# Fitting a minibinder to a GxxExxY protein

A phenylalanine sits on a strand near the end of this bacterial GxxExxY protein, with an arginine two residues along. Its ring belongs to a largely hydrophobic surface of strands and helices, which an 82-residue minibinder meets mainly with its first helix.

The target sequence: MLESVYEEALAWELSEAGLRVERQKAVPILYKENVLATPLKLDLLLNGLVIVECKATSKYNDIFAAQCLTYLRLINLKLGIVVNFGERMVKDGFHRVVNGL

The starting binder: MDKEIEEAVMLVKLAVLLAHPEIKVNNFYDKEFEEVVQSFLEENKDKKMSEKERIKEFKKYVKKKKLSKRLKKIFFEFLENQ

Folding the sequences together gives this model.
């Protein structure tokens, strides 16, 4: 199953639940007051507060949490979620990523 | 709806509400899930709690509940994987 199909389905359901969902949001990177290269794209941003990254792999990779944490720091948010549809959702497919404190 | 998508939605909603209880969320898909989560949030609406404190209190709250097998799976796996 394509990762993008799961992302779209999740975004649809969260929007139907009354959350404000922004998809594929570009996050510019500033370095010494310059906008670097191609901006990073996060999968979902909920109510401007919570990042959700969607994966569809058989094996969770620690880089997913590191990428999510990078986005959280760049836009100064505390909570990210990595959802991996290639694993059992309740046991293995859901990961909270927390920035700071 | 795919079971994994439904479970992902339920887990995301739970995580969002425990972090930001002021957010309005609908379409819980499961009346027991909705009742447990909403009752907890209402009972604690006037308390100043961090997300970590709220998760801790939610754990205490659900341990005292008689839950269906499905909700036990969802809540306790969420709480033990945090």
């Amino acid at each position: 199953m394509l990762e993008s199909v799961y992302e779209e389905a999740l975004a649809w359901e969260l929007s139907e639940a009354g959350l404000r969902v922004e998809r594929q949001k570009a996050v510019p990177i500033l370095y010494k007051e310059n906008v670097l290269a191609t901006p990073l794209k996060l999968d979902l941003l909920l109510n401007g507060l919570v990042i959700v990254e969607c994966k569809a792999t058989s094996k969770y990779n620690d880089i997913f949490a590191a990428q999510c944490l990078t986005y959280l720091r760049l836009i100064n948010l505390k909570l990210g979620i990595v959802v991996n549809f290639g694993e059992r959702m309740v046991k293995d497919g859901f990961h909270r990523v927390v920035n700071g404190l | 709806m795919d079971k994994e998508i439904e479970e992902a939605v339920m887990l995301v909603k739970l995580a969002v509400l425990l972090a930001h209880p002021e957010i309005k969320v609908n379409n819980f898909y499961d009346k027991e899930f909705e009742e447990v989560v909403q009752s907890f949030l209402e009972e604690n609406k006037d308390k100043k709690m961090s997300e970590k404190e709220r998760i801790k209190e939610f754990k205490k709250y659900v341990k005292k509940k008689k839950l269906s097998k499905r909700l036990k799976k969802i809540f306790f796996e969420f709480l033990e994987n945090q």

Every structure here is a model, and every effect on binding is predicted from those models, not measured. Each mutant is built on the best design so far, the template, and compared with it.

## Helix 1 and the hydrophobic face

The first mutant combines L11H in helix 1, H20F in the following loop and I55R in helix 3, and is expected to leave affinity about the same. Histidine keeps the leucine's contact with target F94 but loses V90. The new phenylalanine extends from target L49 to V50 and L79, while the arginine puts a positive charge near target R96. Gains and losses may cancel, and the template stays.

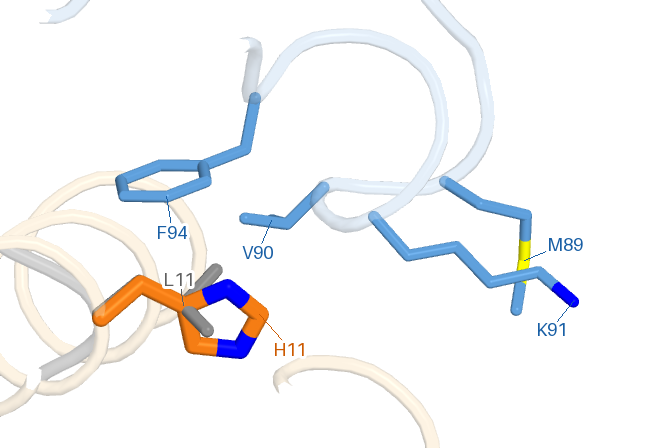
L11H beside target V90 and F94, with the old side chain gray, the new one orange and target residues blue. Only one of the repeated predictions is pictured each time, with dashes for its possible hydrogen bonds; the text follows the consensus of the predictions, so the two can differ.

Pairing L11H and I55R with the loop mutation V25I also brings no real change in expected affinity. Isoleucine rests on target L19 just as valine does. Binder R55 again crowds the like-charged target R96, and binder Q82 loses its hydrogen bond to that residue. These mutations are not kept.

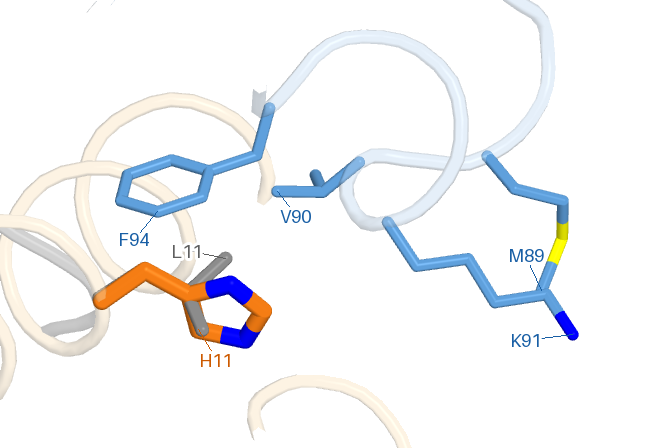
L11H with target M89, V90, K91 and F94.

K13L, in helix 1, is expected to enhance affinity. The lysine only grazes target A17, whereas leucine settles against L14, A17 and L19. That patch offers a charged amine little, so covering it with a branched hydrocarbon probably explains the gain, even though the binder's nearby loop gives up some contacts. This mutant becomes the template.

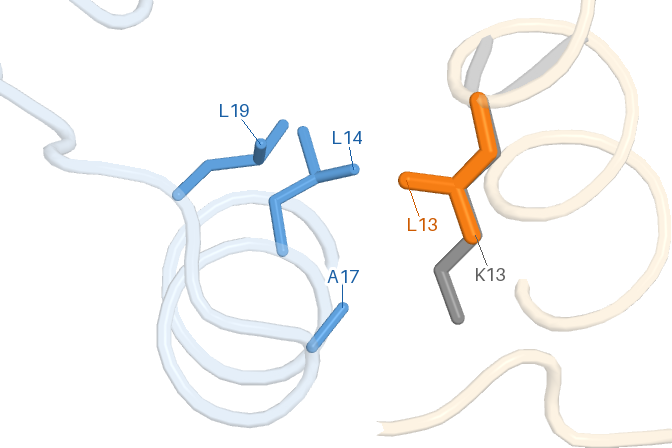
K13L next to target L14, A17 and L19.

One residue earlier, V12A is expected to reduce affinity. Valine lies against target L14 and I81, which alanine can hardly reach. Removing two methyl groups likely leaves a gap in the middle of the hydrophobic interface, and the valine stays.

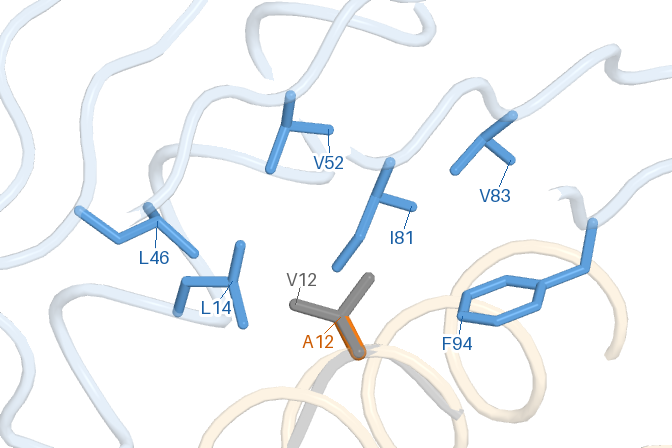
V12A among target L14, L46, V52, I81, V83 and F94.

## The rim of the site

Expected affinity holds steady with E4A and I5R, early in helix 1, plus N27K in a loop. Position 4 makes only glancing contact before and after. Arginine keeps the isoleucine's contact with target Y6 but loses A9, and lysine leans on target A17 in place of a backbone hydrogen bond. These peripheral positions seem tolerant, and the template is unchanged.

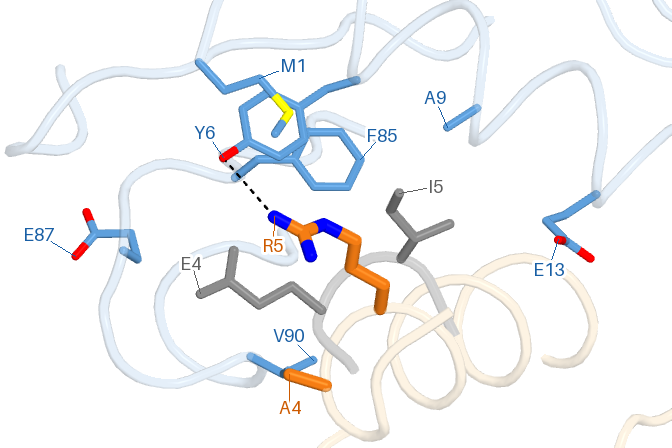
I5R and E4A near target Y6, A9, F85 and V90.

The loop mutations E22D and N26T, with N81Q in helix 4, are likewise expected to make little difference. Aspartate drifts clear of target L49, and glutamine hydrogen-bonds to the backbone of target K91. Threonine preserves the bond to target A17, which runs between backbones and needs no particular side chain. Binder Y29 lets go of target E13, and none of the mutations is adopted.

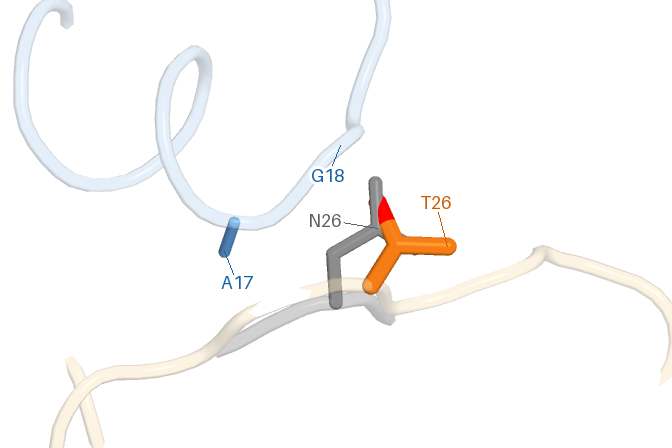
N26T alongside target A17 and G18.

## Around target F94 and R96

Together, A8G and L11F in helix 1 and K73R in helix 4 are expected to reduce affinity. Glycine loses the alanine's fit against target F85 and M89, and arginine leaves target V90. Phenylalanine at 11 trades target M89 for V90 and K91 while keeping F94. The missing methyl and glycine's poor helix propensity are plausible causes, but the three effects cannot be separated. The mutant is dropped.

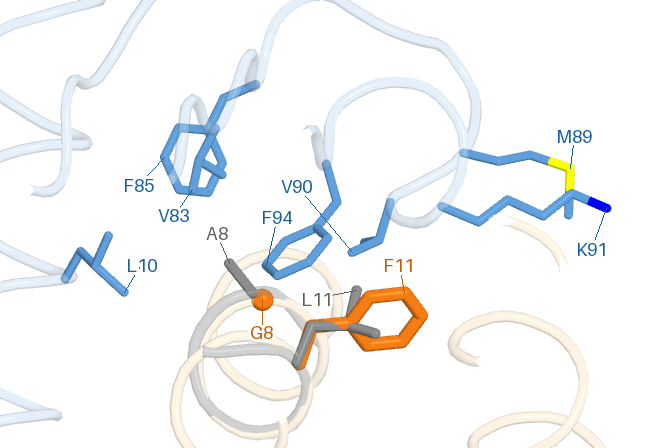
L11F and A8G facing target F85, M89, V90, K91 and F94.

At the binder's C-terminus, Q82N has no appreciable expected effect on affinity. Glutamine hydrogen-bonds to target R96 and lies against it. The shorter amide stays there too, with bonds involving the backbone. Either appears adequate, and the template keeps glutamine.

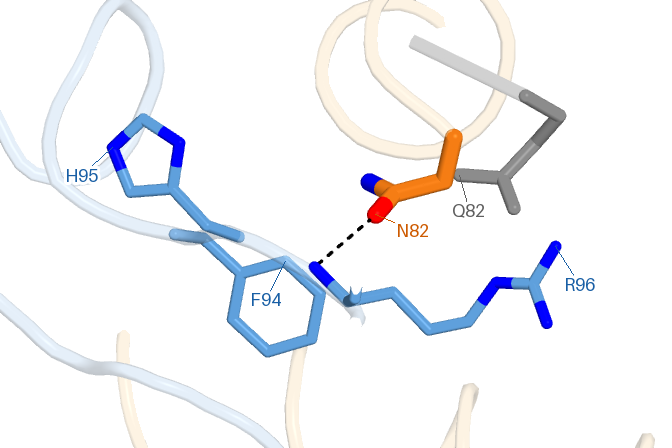
Q82N by target F94, H95 and R96.

Affinity is expected to fall with I55G in helix 3. Isoleucine only brushes target R96 and glycine makes no lasting contact, so the interface does little to explain the result. Glycine may instead loosen the helix or the binder's own packing. Isoleucine is retained.

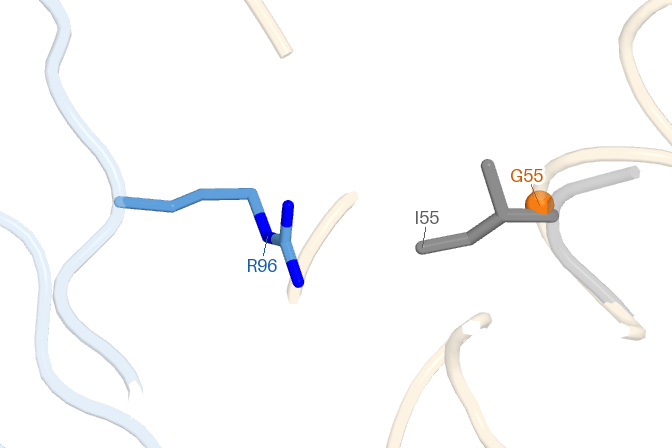
I55G near target R96.

## Along the length of helix 1

I5M is expected to be neutral for affinity. Methionine keeps the isoleucine's contacts with target Y6 and A9 and stretches to L10 and F85. The extra reach may be offset by the cost of ordering a flexible side chain, and the template stands.

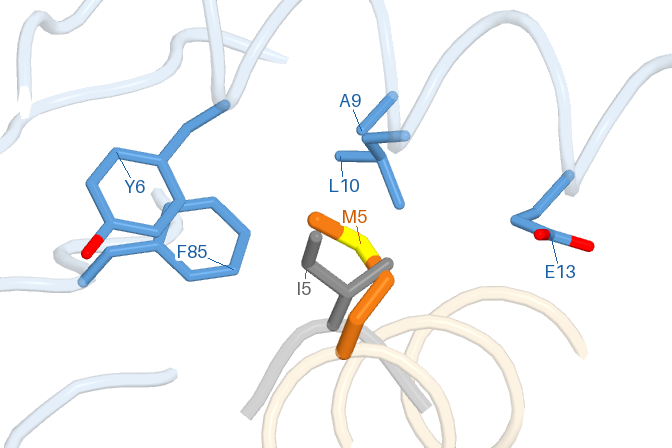
I5M with target Y6, A9, L10, E13 and F85.

A mutant carrying A19E in helix 1, E51D in helix 3 and F78L in helix 4 is expected to reduce affinity. Where alanine skims target L79, glutamate presses against it and forms salt bridges with target K78 and R96. Aspartate at 51 switches from target R96 to K78, and leucine at 78 loses the ring's contacts with target F94 and R96. Lost aromatic packing or a charge beside hydrophobic surface could outweigh the new ion pairs, though neither is tested alone. All three are discarded.

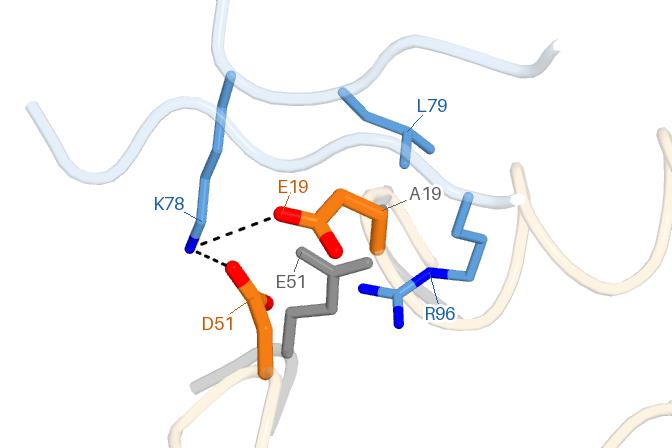
A19E and E51D beside target K78, L79 and R96.

Combining L11H, H20F and V25I is expected to enhance affinity. Binder H11 lies against target V90 and F94, where leucine meets M89 and F94. Binder F20 spreads over target L49, V50, L79 and L101, a nonpolar patch of which histidine reaches only L49. Position 25 loosens its contact with target A17.

The broader coverage by F20 is an appealing explanation, but no mutant isolates it. The earlier, neutral mutants with these mutations carry I55R and lack K13L, so context may matter. All three enter the template.

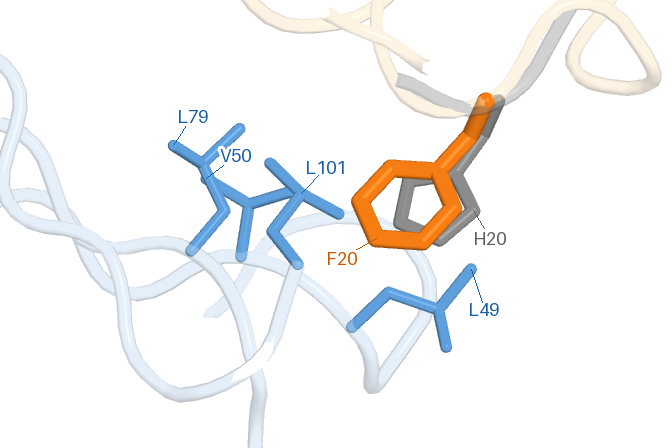
H20F against target L49, V50, L79 and L101.

## The polar edges

With E77D in helix 4, expected affinity barely moves. Glutamate rests against target K91, and aspartate adds a salt bridge to it. An ion pair at an exposed edge competes with water, which may be why it earns so little. Glutamate remains.

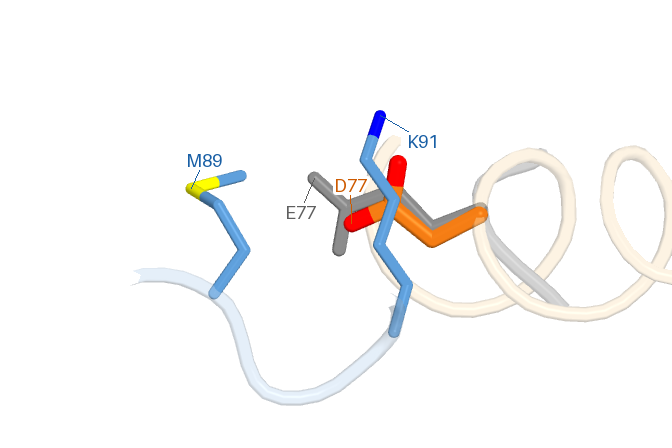
E77D near target M89 and K91.

D2L at the N-terminus, I5E in helix 1 and F28L in a loop are together expected to reduce affinity. Position 2 goes from no stable contact to grazing target M1, and position 28 stays on target A17. Glutamate at 5 keeps target A9 and F85 but loses Y6, while binder E4 loses both Y6 and F85. An acid may suit this mostly nonpolar spot poorly, though the other mutations could contribute. The template is kept.

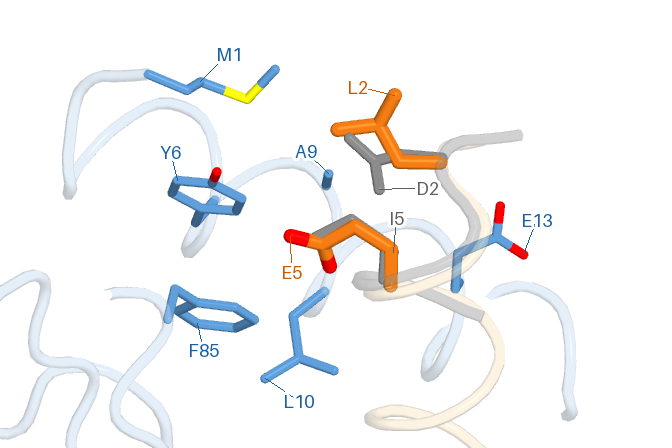
I5E and D2L around target M1, Y6, A9 and F85.

Tried on the current template, Q82N is again expected to leave affinity essentially unchanged. Both amides hydrogen-bond to target R96, and asparagine also nestles against it. Side-chain length seems to matter little here, so glutamine stays.

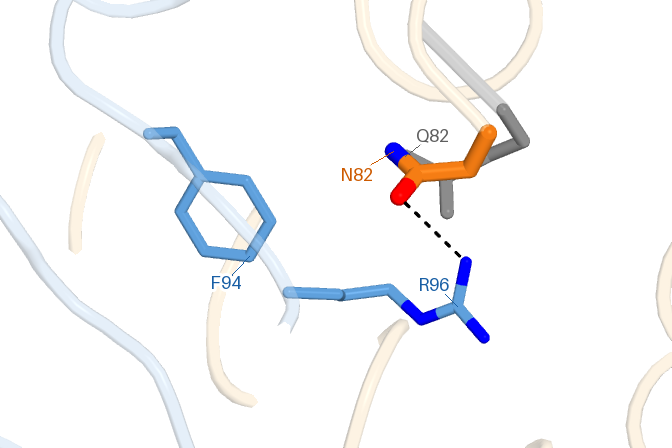
Q82N next to target F94 and R96.

No clear shift in affinity is expected from the loop mutation N26D. Like asparagine and threonine, aspartate holds target A17 through a backbone hydrogen bond, which probably explains the tolerance. The mutation is not carried forward.

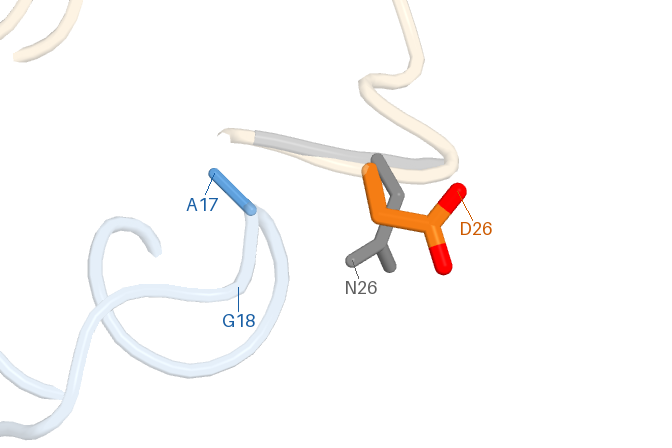
N26D beside target A17 and G18.

## The whole interface

The best design carries L11H, K13L, H20F and V25I. Its interface is modelled with confidence, and it is expected to bind more tightly than the starting binder.

Its sequence: MDKEIEEAVMHVLLAVLLAFPEIKINNFYDKEFEEVVQSFLEENKDKKMSEKERIKEFKKYVKKKKLSKRLKKIFFEFLENQ

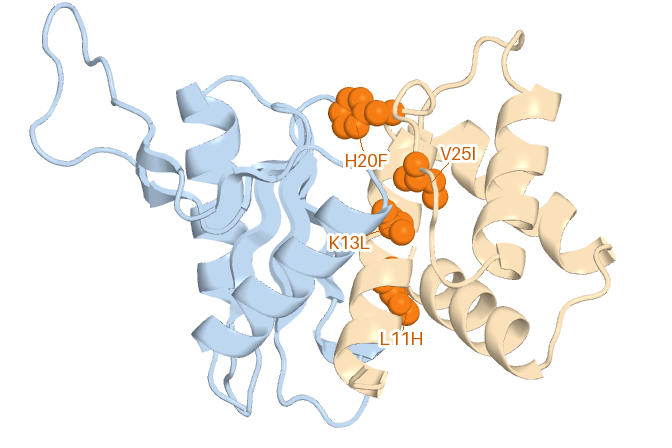
The final complex, with the target pale blue, the binder pale orange and side chains that differ from the start as orange spheres.

The predictions favor a well-filled hydrophobic face on helix 1. The clearest evidence is for valine at binder position 12, against target L14 and I81, and leucine at 13, covering target L14, A17 and L19. With less certainty, since these positions change only in combinations, they favor alanine at 8 by target F85, histidine at 11 and phenylalanine at 78 by target F94, and phenylalanine at 20 over target L49, V50, L79 and L101.

Around that core, the best design meets target R96 with E51 and Q82, and target K91 with the polar end of helix 4, where an added salt bridge brings no predicted gain. Binder position 26 works through its backbone and accepts each small polar side chain tried. The models argue against shrinking position 12, leaving lysine at 13 or putting glycine at 55, and more tentatively against glycine at 8 and acids at 5 or 19, where the binder faces nonpolar surface.